Mutating a nanobody against a biotin/lipoyl-containing protein

The target was a biotin/lipoyl-containing protein from Actinomycetes, possibly a single domain of it.

Target sequence: MKNEVVVPELGEGVTDGFVVVWLKEVGETIDAGEGLVEVMTDKANVEVPAPSSGTLAEILVEADMRVKVGQTLAVIDSSS

Starting nanobody, numbered sequentially along the chain: QVQLVESGGGLAQAGGSLRLSCAASGRTSSILVMAWFRQPPGKEREFVAAGFWRSGSAYYADSVKGRFTISRDNAKNTVYLQMNSLKPEDTAVYYCAAEVDRGGLRRNYFDYWGQGTQVTVSS

Here is the predicted structure of the unmutated complex.
Amino acid sequence: MKNEVVVPELGEGVTDGFVVVWLKEVGETIDAGEGLVEVMTDKANVEVPAPSSGTLAEILVEADMRVKVGQTLAVIDSSS
Amino acid sequence: QVQLVESGGGLAQAGGSLRLSCAASGRTSSILVMAWFRQPPGKEREFVAAGFWRSGSAYYADSVKGRFTISRDNAKNTVYLQMNSLKPEDTAVYYCAAEVDRGGLRRNYFDYWGQGTQVTVSS
């Protein structure tokens, strides 16, 4: 089962941000709620949590790239 | 470890310009982002601008967009904040901060901070 990791709401009036750094690598086992990636905005830095447990299958947006709220950042493979 | 030293603050007139410098030393190869924050008198510290170390991408608070420019001299490990069209509300202590890649699961945002440099803009 594949789950998309999306940019969450980043604060009132904030529509975009930048990927600062990925905290996990493709192929790494992850637990739900674990921080996957740090996104910086003009209001705050946000650590985006894993929506599900599984394996980080794909990273879609590299560090230093601009992202928008709701944009897919990565795919988790939650096969069991 | 990274050390940050700001300079270039001072007194300016409204409409004037100042250029702040932030010299980084130590393990500068681990830096991911260099940013400027400011603390106006009697207010909480707020974000001003950030520059990404590798890509050169920049991000600005709405209040300074179009007036301030962040840049870097790679050879000198120095980040600059060019402040144009200064306003009295830009009066603050300006701090340089760096976020570094620690390779760990837990980290603080912006690991290292300078001592701050005063900018005063009179009408």
């Amino acid at each position: 089962m594949k789950n998309e990791v999306v940019v969450p709401e980043l604060g009132e009036g904030v529509t975009d941000g930048f990927v600062v750094v990925w905290l996990k690598e493709v192929g790494e086992t992850i637990d739900a709620g674990e921080g996957l990636v740090e996104v910086m905005t003009d209001k705050a830095n946000v650590e985006v949590p894993a929506p599900s447990s599984g394996t980080l299958a794909e990273i879609l947006v590299e560090a230093d790239m601009r992202v928008k709220v709701g944009q897919t950042l990565a795919v988790i493979d939650s096969s069991s | 470890q990274v050390q940050l030293v700001e300079s270039g603050g001072g007194l300016a007139q409204a409409g004037g310009s100042l250029r702040l410098s932030c010299a980084a030393s130590g393990r500068t190869s681990s830096i991911l982002v260099m940013a400027w924050f400011r603390q106006p008198p009697g207010k909480e510290r707020e974000f001003v601008a950030a520059g990404f170390w590798r890509s050169g991408s920049a991000y600005y608070a709405d209040s300074v967009k179009g007036r301030f420019t962040i840049s870097r001299d790679n050879a000198k490990n120095t980040v600059y904040l060019q402040m144009n069209s200064l306003k009295p509300e830009d009066t603050a202590v300006y701090y340089c901060a760096a976020e570094v890649d620690r390779g760990g699961l837990r980290r603080n945002y912006f690991d290292y901070w300078g001592q701050g440099t005063q900018v005063t803009v009179s009408s």

Every structure and outcome here came from computational prediction rather than from measurement.

Variant 1. Within the binder, the F52→I change decreased the predicted affinity for the target. It replaced an aromatic ring in CDR2 with a smaller, branched side chain. Neither version could be placed reliably on the target, so contacts offered no explanation. The starting nanobody remained the baseline, the best design so far.

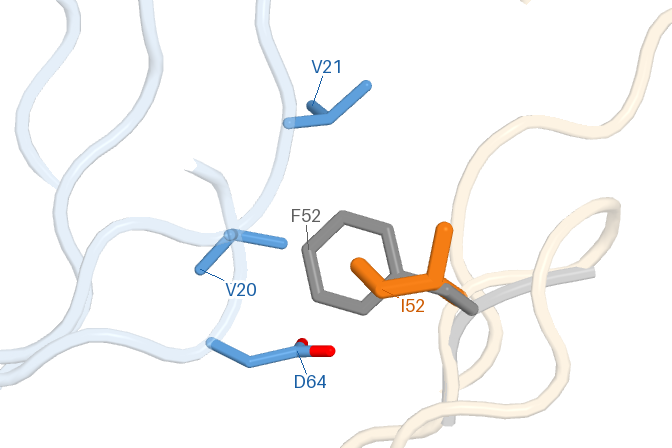
F52→I near target V20, V21 and D64, with the old binder laid onto the new pose, the old side chain gray, the new one orange and target residues blue. Each close-up shows one of several predicted models, with close polar atoms joined by dashes; a bond that most other predictions lack is treated as absent in the text.

Variant 2. In our computational screen, Y59→W was predicted to leave binding about unchanged. Tryptophan gave this CDR2 position a broader aromatic face, but the binding geometry stayed uncertain, and the mutation was not kept.

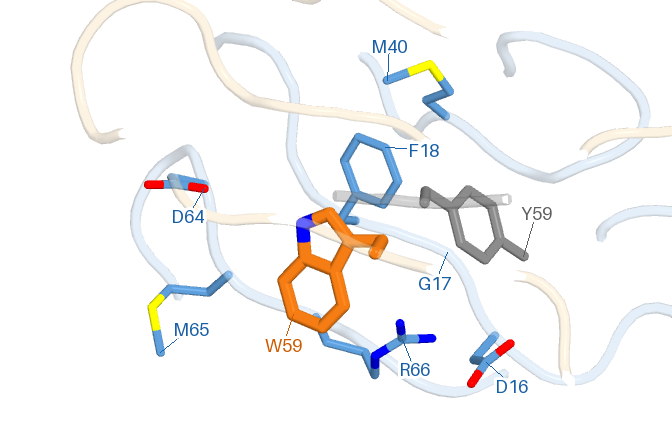
Y59→W with target residues including F18, M40 and R66.

Variant 3. Once V33→F and Y59→T were introduced, the modelled interaction with the target weakened. The pair added a ring to CDR1 and removed one from CDR2. Without a trustworthy model of the complex, neither could be singled out, and both were dropped.

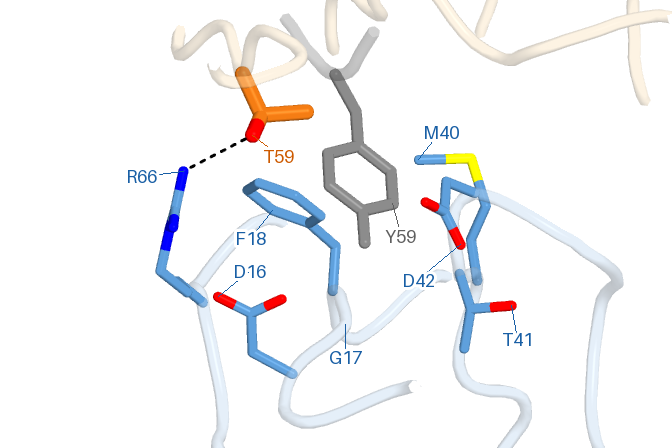
Y59→T with target residues including F18, M40, T41 and D42.

Variant 4. The S57→N, Y59→W mutant was expected to bind about as well as the baseline. Adding an amide to CDR2 alongside the tryptophan still left the nanobody's placement unresolved, and the baseline stood.

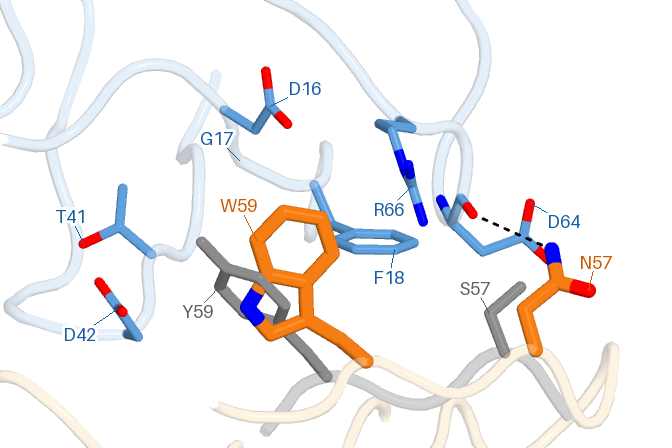
Y59→W and S57→N with target residues including F18, D42 and D64.

Variant 5. The predicted effect of L32→T, F52→P, A58→D and Y109→F on binding, judged against the baseline, was a reduction. Across the three CDRs, these mutations removed nonpolar bulk, constrained the backbone, added a negative charge and deleted a tyrosine hydroxyl. No dependable contacts showed which mattered, and all were discarded.

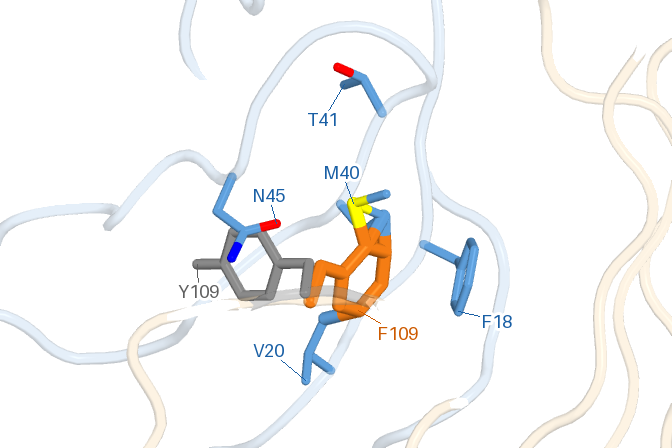
Y109→F near target V20, M40, T41 and N45, with the old binder laid onto the new pose.

Variant 6. With S55→W and Y109→N applied, predicted binding was reduced. CDR2 gained a bulky ring in place of a small polar group, while CDR3 underwent the opposite trade. The docking remained too uncertain to interpret, and neither mutation was retained.

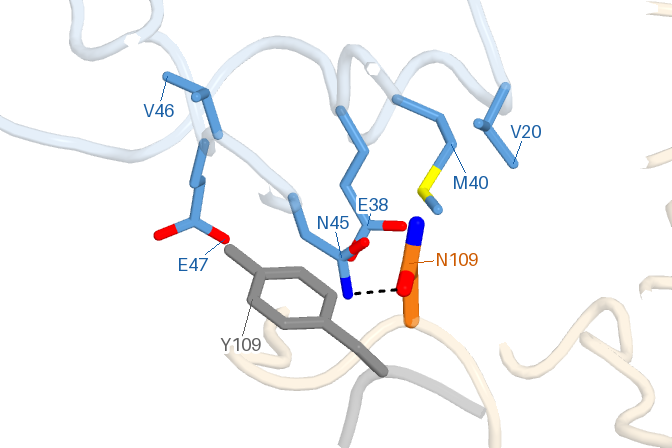
Y109→N with target residues including E38, M40 and N45.

Variant 7. The changes S55→G and A58→P in CDR2, with E99→M and R107→E in CDR3, decreased the binder's computed affinity. Reversing the charge at binder position 107 may have been unwelcome against an acidic target, but no reliable contacts supported that inference. The set was rejected.

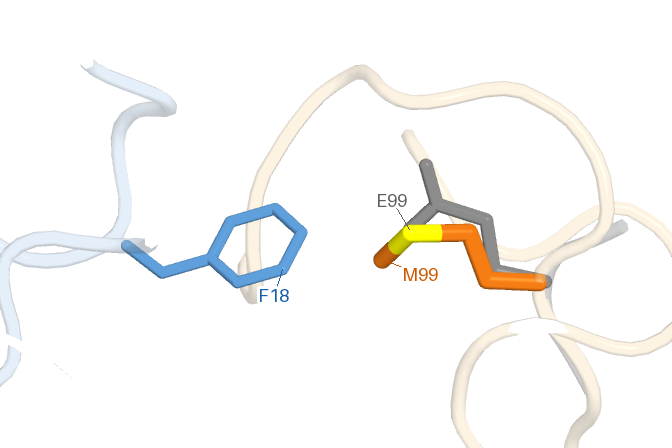
E99→M near target F18, with the old binder laid onto the new pose.

Variant 8. R107→I with Y109→Q was predicted to weaken binding. CDR3 lost both a positive charge and an aromatic ring. The complex was again poorly defined, so their effects could not be separated, and the baseline was unchanged.

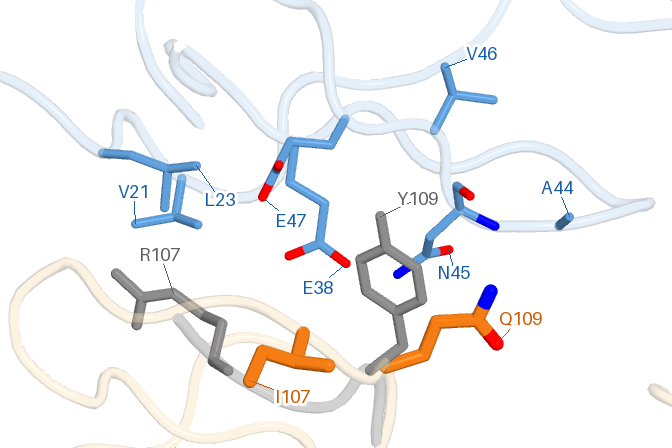
Y109→Q and R107→I with target residues including E38, A44, N45 and E47.

Variant 9. Once L32→F, F52→L, L105→V and R107→K were introduced, the predicted interaction weakened. These mutations, spread over all three CDRs, preserved nonpolar character or positive charge while altering shape. Such conservative swaps were evidently not harmless in combination, although no credible binding mode emerged to show why. None was kept.

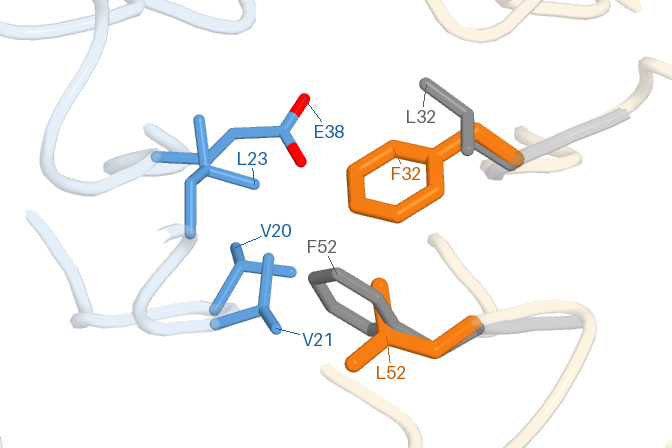
F52→L and L32→F near target V20, V21, L23 and E38, with the old binder laid onto the new pose.

Variant 10. The E99→M, D101→E mutant was expected to bind less tightly than the baseline. One CDR3 acid became a flexible nonpolar residue, and the other grew by a carbon. No firm contacts accounted for the result, and the starting nanobody stayed in place.

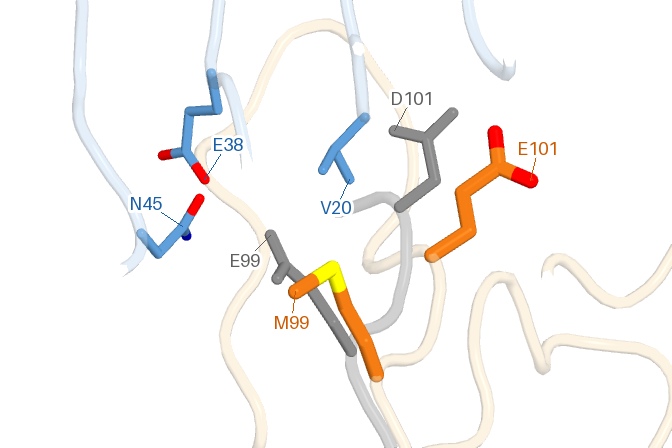
E99→M and D101→E with target V20, E38 and N45.

Variant 11. The predicted effect of Y59→W and E99→I on binding was a large improvement. The nanobody now adopted a defined position, with W59 in CDR2 lying against target F18, M40, T41 and D42. Binder I99 in CDR3 only grazed target V20, M40 and N45. Since W59 alone had been neutral, isoleucine made the difference in this background, though it was never tested by itself. Plausibly, it spared a carboxylate from burial beside nonpolar target residues. Losing that charge was no guarantee, however, as both variants containing M99 had fared worse. This double mutant became the baseline.

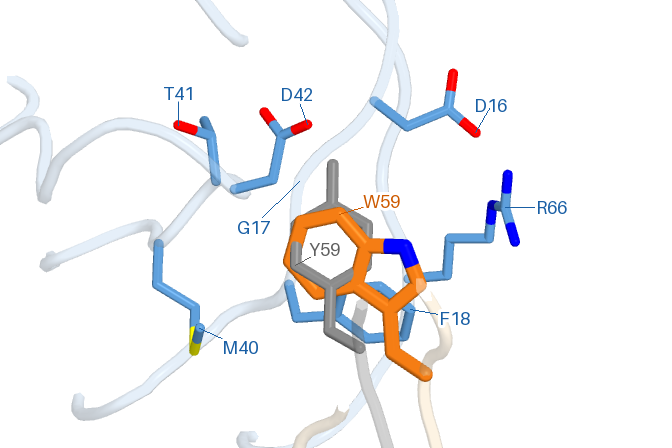
Y59→W with target residues including F18, M40, T41 and D42.

Variant 12. With Y109→N applied, modelled binding was reduced. In CDR3, Y109 had hydrogen-bonded to the backbone of target T41, D42 and K43 and rested against K43, A44 and N45. Its own backbone had also bonded to target N45. Asparagine merely brushed target A44 and N45, and the nanobody shifted. Binder W59 gained contact with target R66, but binder V33 lost target M40, and binder S55 lost its packing and backbone bond with target D64. Tyrosine probably suited this target loop by combining a flat ring with a far-reaching hydroxyl. That reading fitted the earlier losses with F, N or Q here, although those involved other mutations too. Y109 was retained.

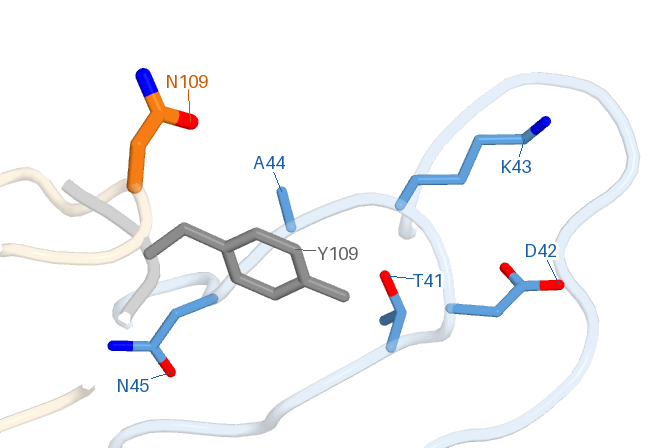
Y109→N with target T41, D42, K43, A44 and N45.

Variant 13. Within the binder, M34→V and S55→T decreased the predicted affinity. Position 34 in CDR1 had no persistent target contact before or after. In CDR2, T55 kept one hydrogen bond to target D64 but lacked the backbone bond and packing that serine had provided. The nanobody also moved: its V33, F52 and W59 all lost target M40. New contacts, from framework F47 to target M40, binder F52 to target V20 and binder W59 to target R66, apparently did not compensate. Either mutation could have caused the shift, and neither was carried forward.

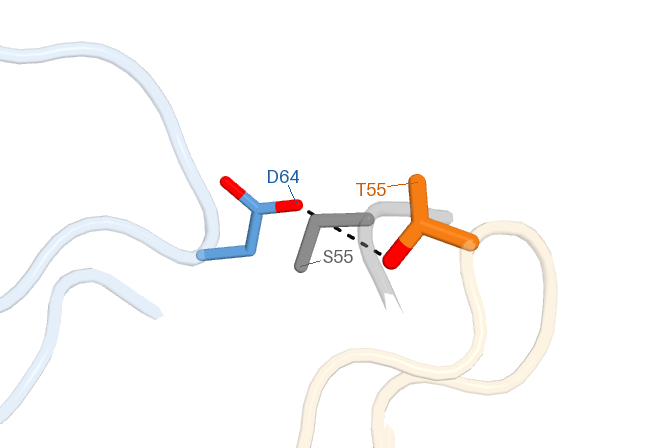
S55→T with target D64.

Variant 14. In our screen, S55→T, S57→N, A58→T and L105→K together were predicted to strengthen binding. This time T55 preserved all of serine's interactions with target D64, suggesting that threonine was not inherently at fault in variant 13. Binder S57 had scarcely reached target D64, whereas N57 hydrogen-bonded to its backbone. Binder position 58 made no lasting contact as either residue. In CDR3, L105 had skimmed target E38, and K105 lightly touched both E38 and E47, placing a positive charge near two acids. The added hydrogen bond and the charge were both plausible contributors, but neither was isolated, and N57 had brought no gain in variant 4. All four mutations entered the baseline.

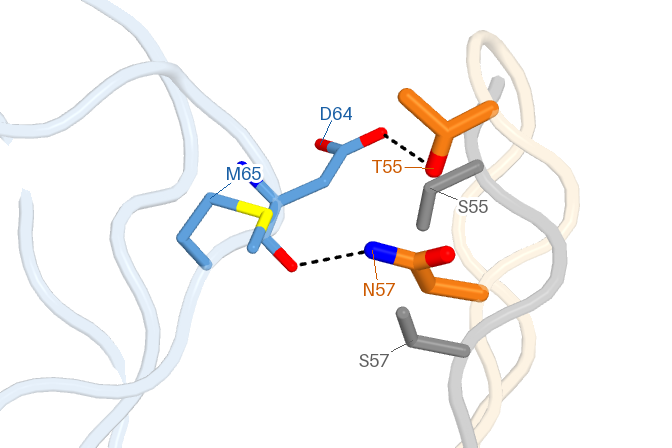
S55→T and S57→N with target D64 and M65.

Variant 15. Once D101→T was introduced, the computed interaction strengthened. Neither aspartate nor threonine at this CDR3 position touched the target consistently. The neighbouring binder residue R102, however, gained salt bridges to target E38 and E47 and packed against target L23. Removing the acid may have freed the arginine or eased repulsion from the target's glutamates. Either idea fitted variant 10, where E101 kept the charge and brought no benefit. T101 joined the baseline.

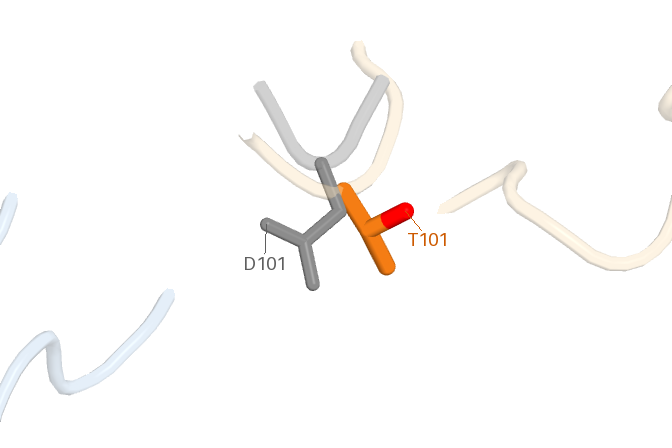
D101→T, with no target residue close enough to be drawn.

Variant 16. The I99→T, R106→Y mutant was expected to bind far less tightly than the baseline. In the baseline's CDR3, I99 had packed against target V20, while R106 had lain against target E47 and formed a salt bridge with it. The mutant could no longer be positioned with confidence. Threonine made a nonpolar contact site more polar, and tyrosine could not supply the positive charge, so either or both might have been responsible. Both were discarded.

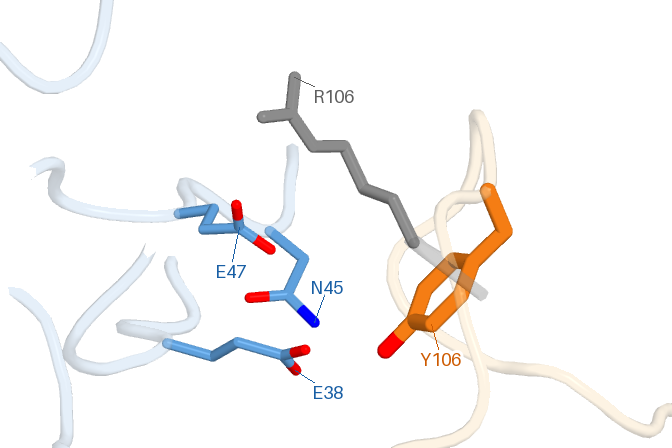
R106→Y near target E38, N45 and E47, with the variant laid onto the earlier design's pose.

The best design overall was variant 15, carrying S55→T, S57→N, A58→T, Y59→W, E99→I, D101→T and L105→K. It was predicted to bind far better than the starting nanobody, although its modelled interface was only moderately confident.

Final sequence: QVQLVESGGGLAQAGGSLRLSCAASGRTSSILVMAWFRQPPGKEREFVAAGFWRTGNTWYADSVKGRFTISRDNAKNTVYLQMNSLKPEDTAVYYCAAIVTRGGKRRNYFDYWGQGTQVTVSS

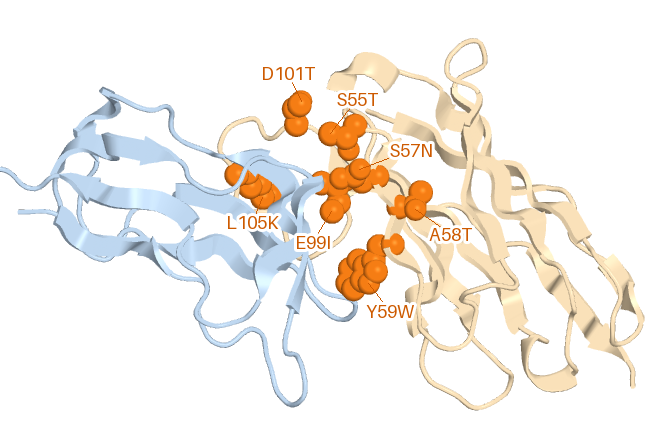
The final complex, with the target pale blue, the binder pale orange and the side chains that differ from the start as orange spheres.

For this target, the predictions favored nonpolar cover for its F18, V20, V21 and M40. Binder F52 and W59 laid aromatic rings on F18 and M40, binder V33 and F110 added to the packing on M40, and binder I99 and L32 met V20 and V21, respectively. Around this patch, they favored precise hydrogen bonding: tyrosine at binder position 109 for the target's T41–K43 backbone, and small polar residues at binder positions 55 and 57 for target D64, with binder R54 reaching the backbone of target A63. The target's E38 and E47 called for positive partners, supplied by binder R102, R106 and R107, with a neutral residue preferred at binder position 101.

The predictions argued most directly against replacing binder F52 with isoleucine, shortening binder Y109 to asparagine, or keeping glutamate at binder position 99 and aspartate at 101. More tentatively, since the evidence came from combined mutations, they advised against making binder position 99 polar, giving up the CDR3 arginines, or loosening the nanobody's packing on target M40.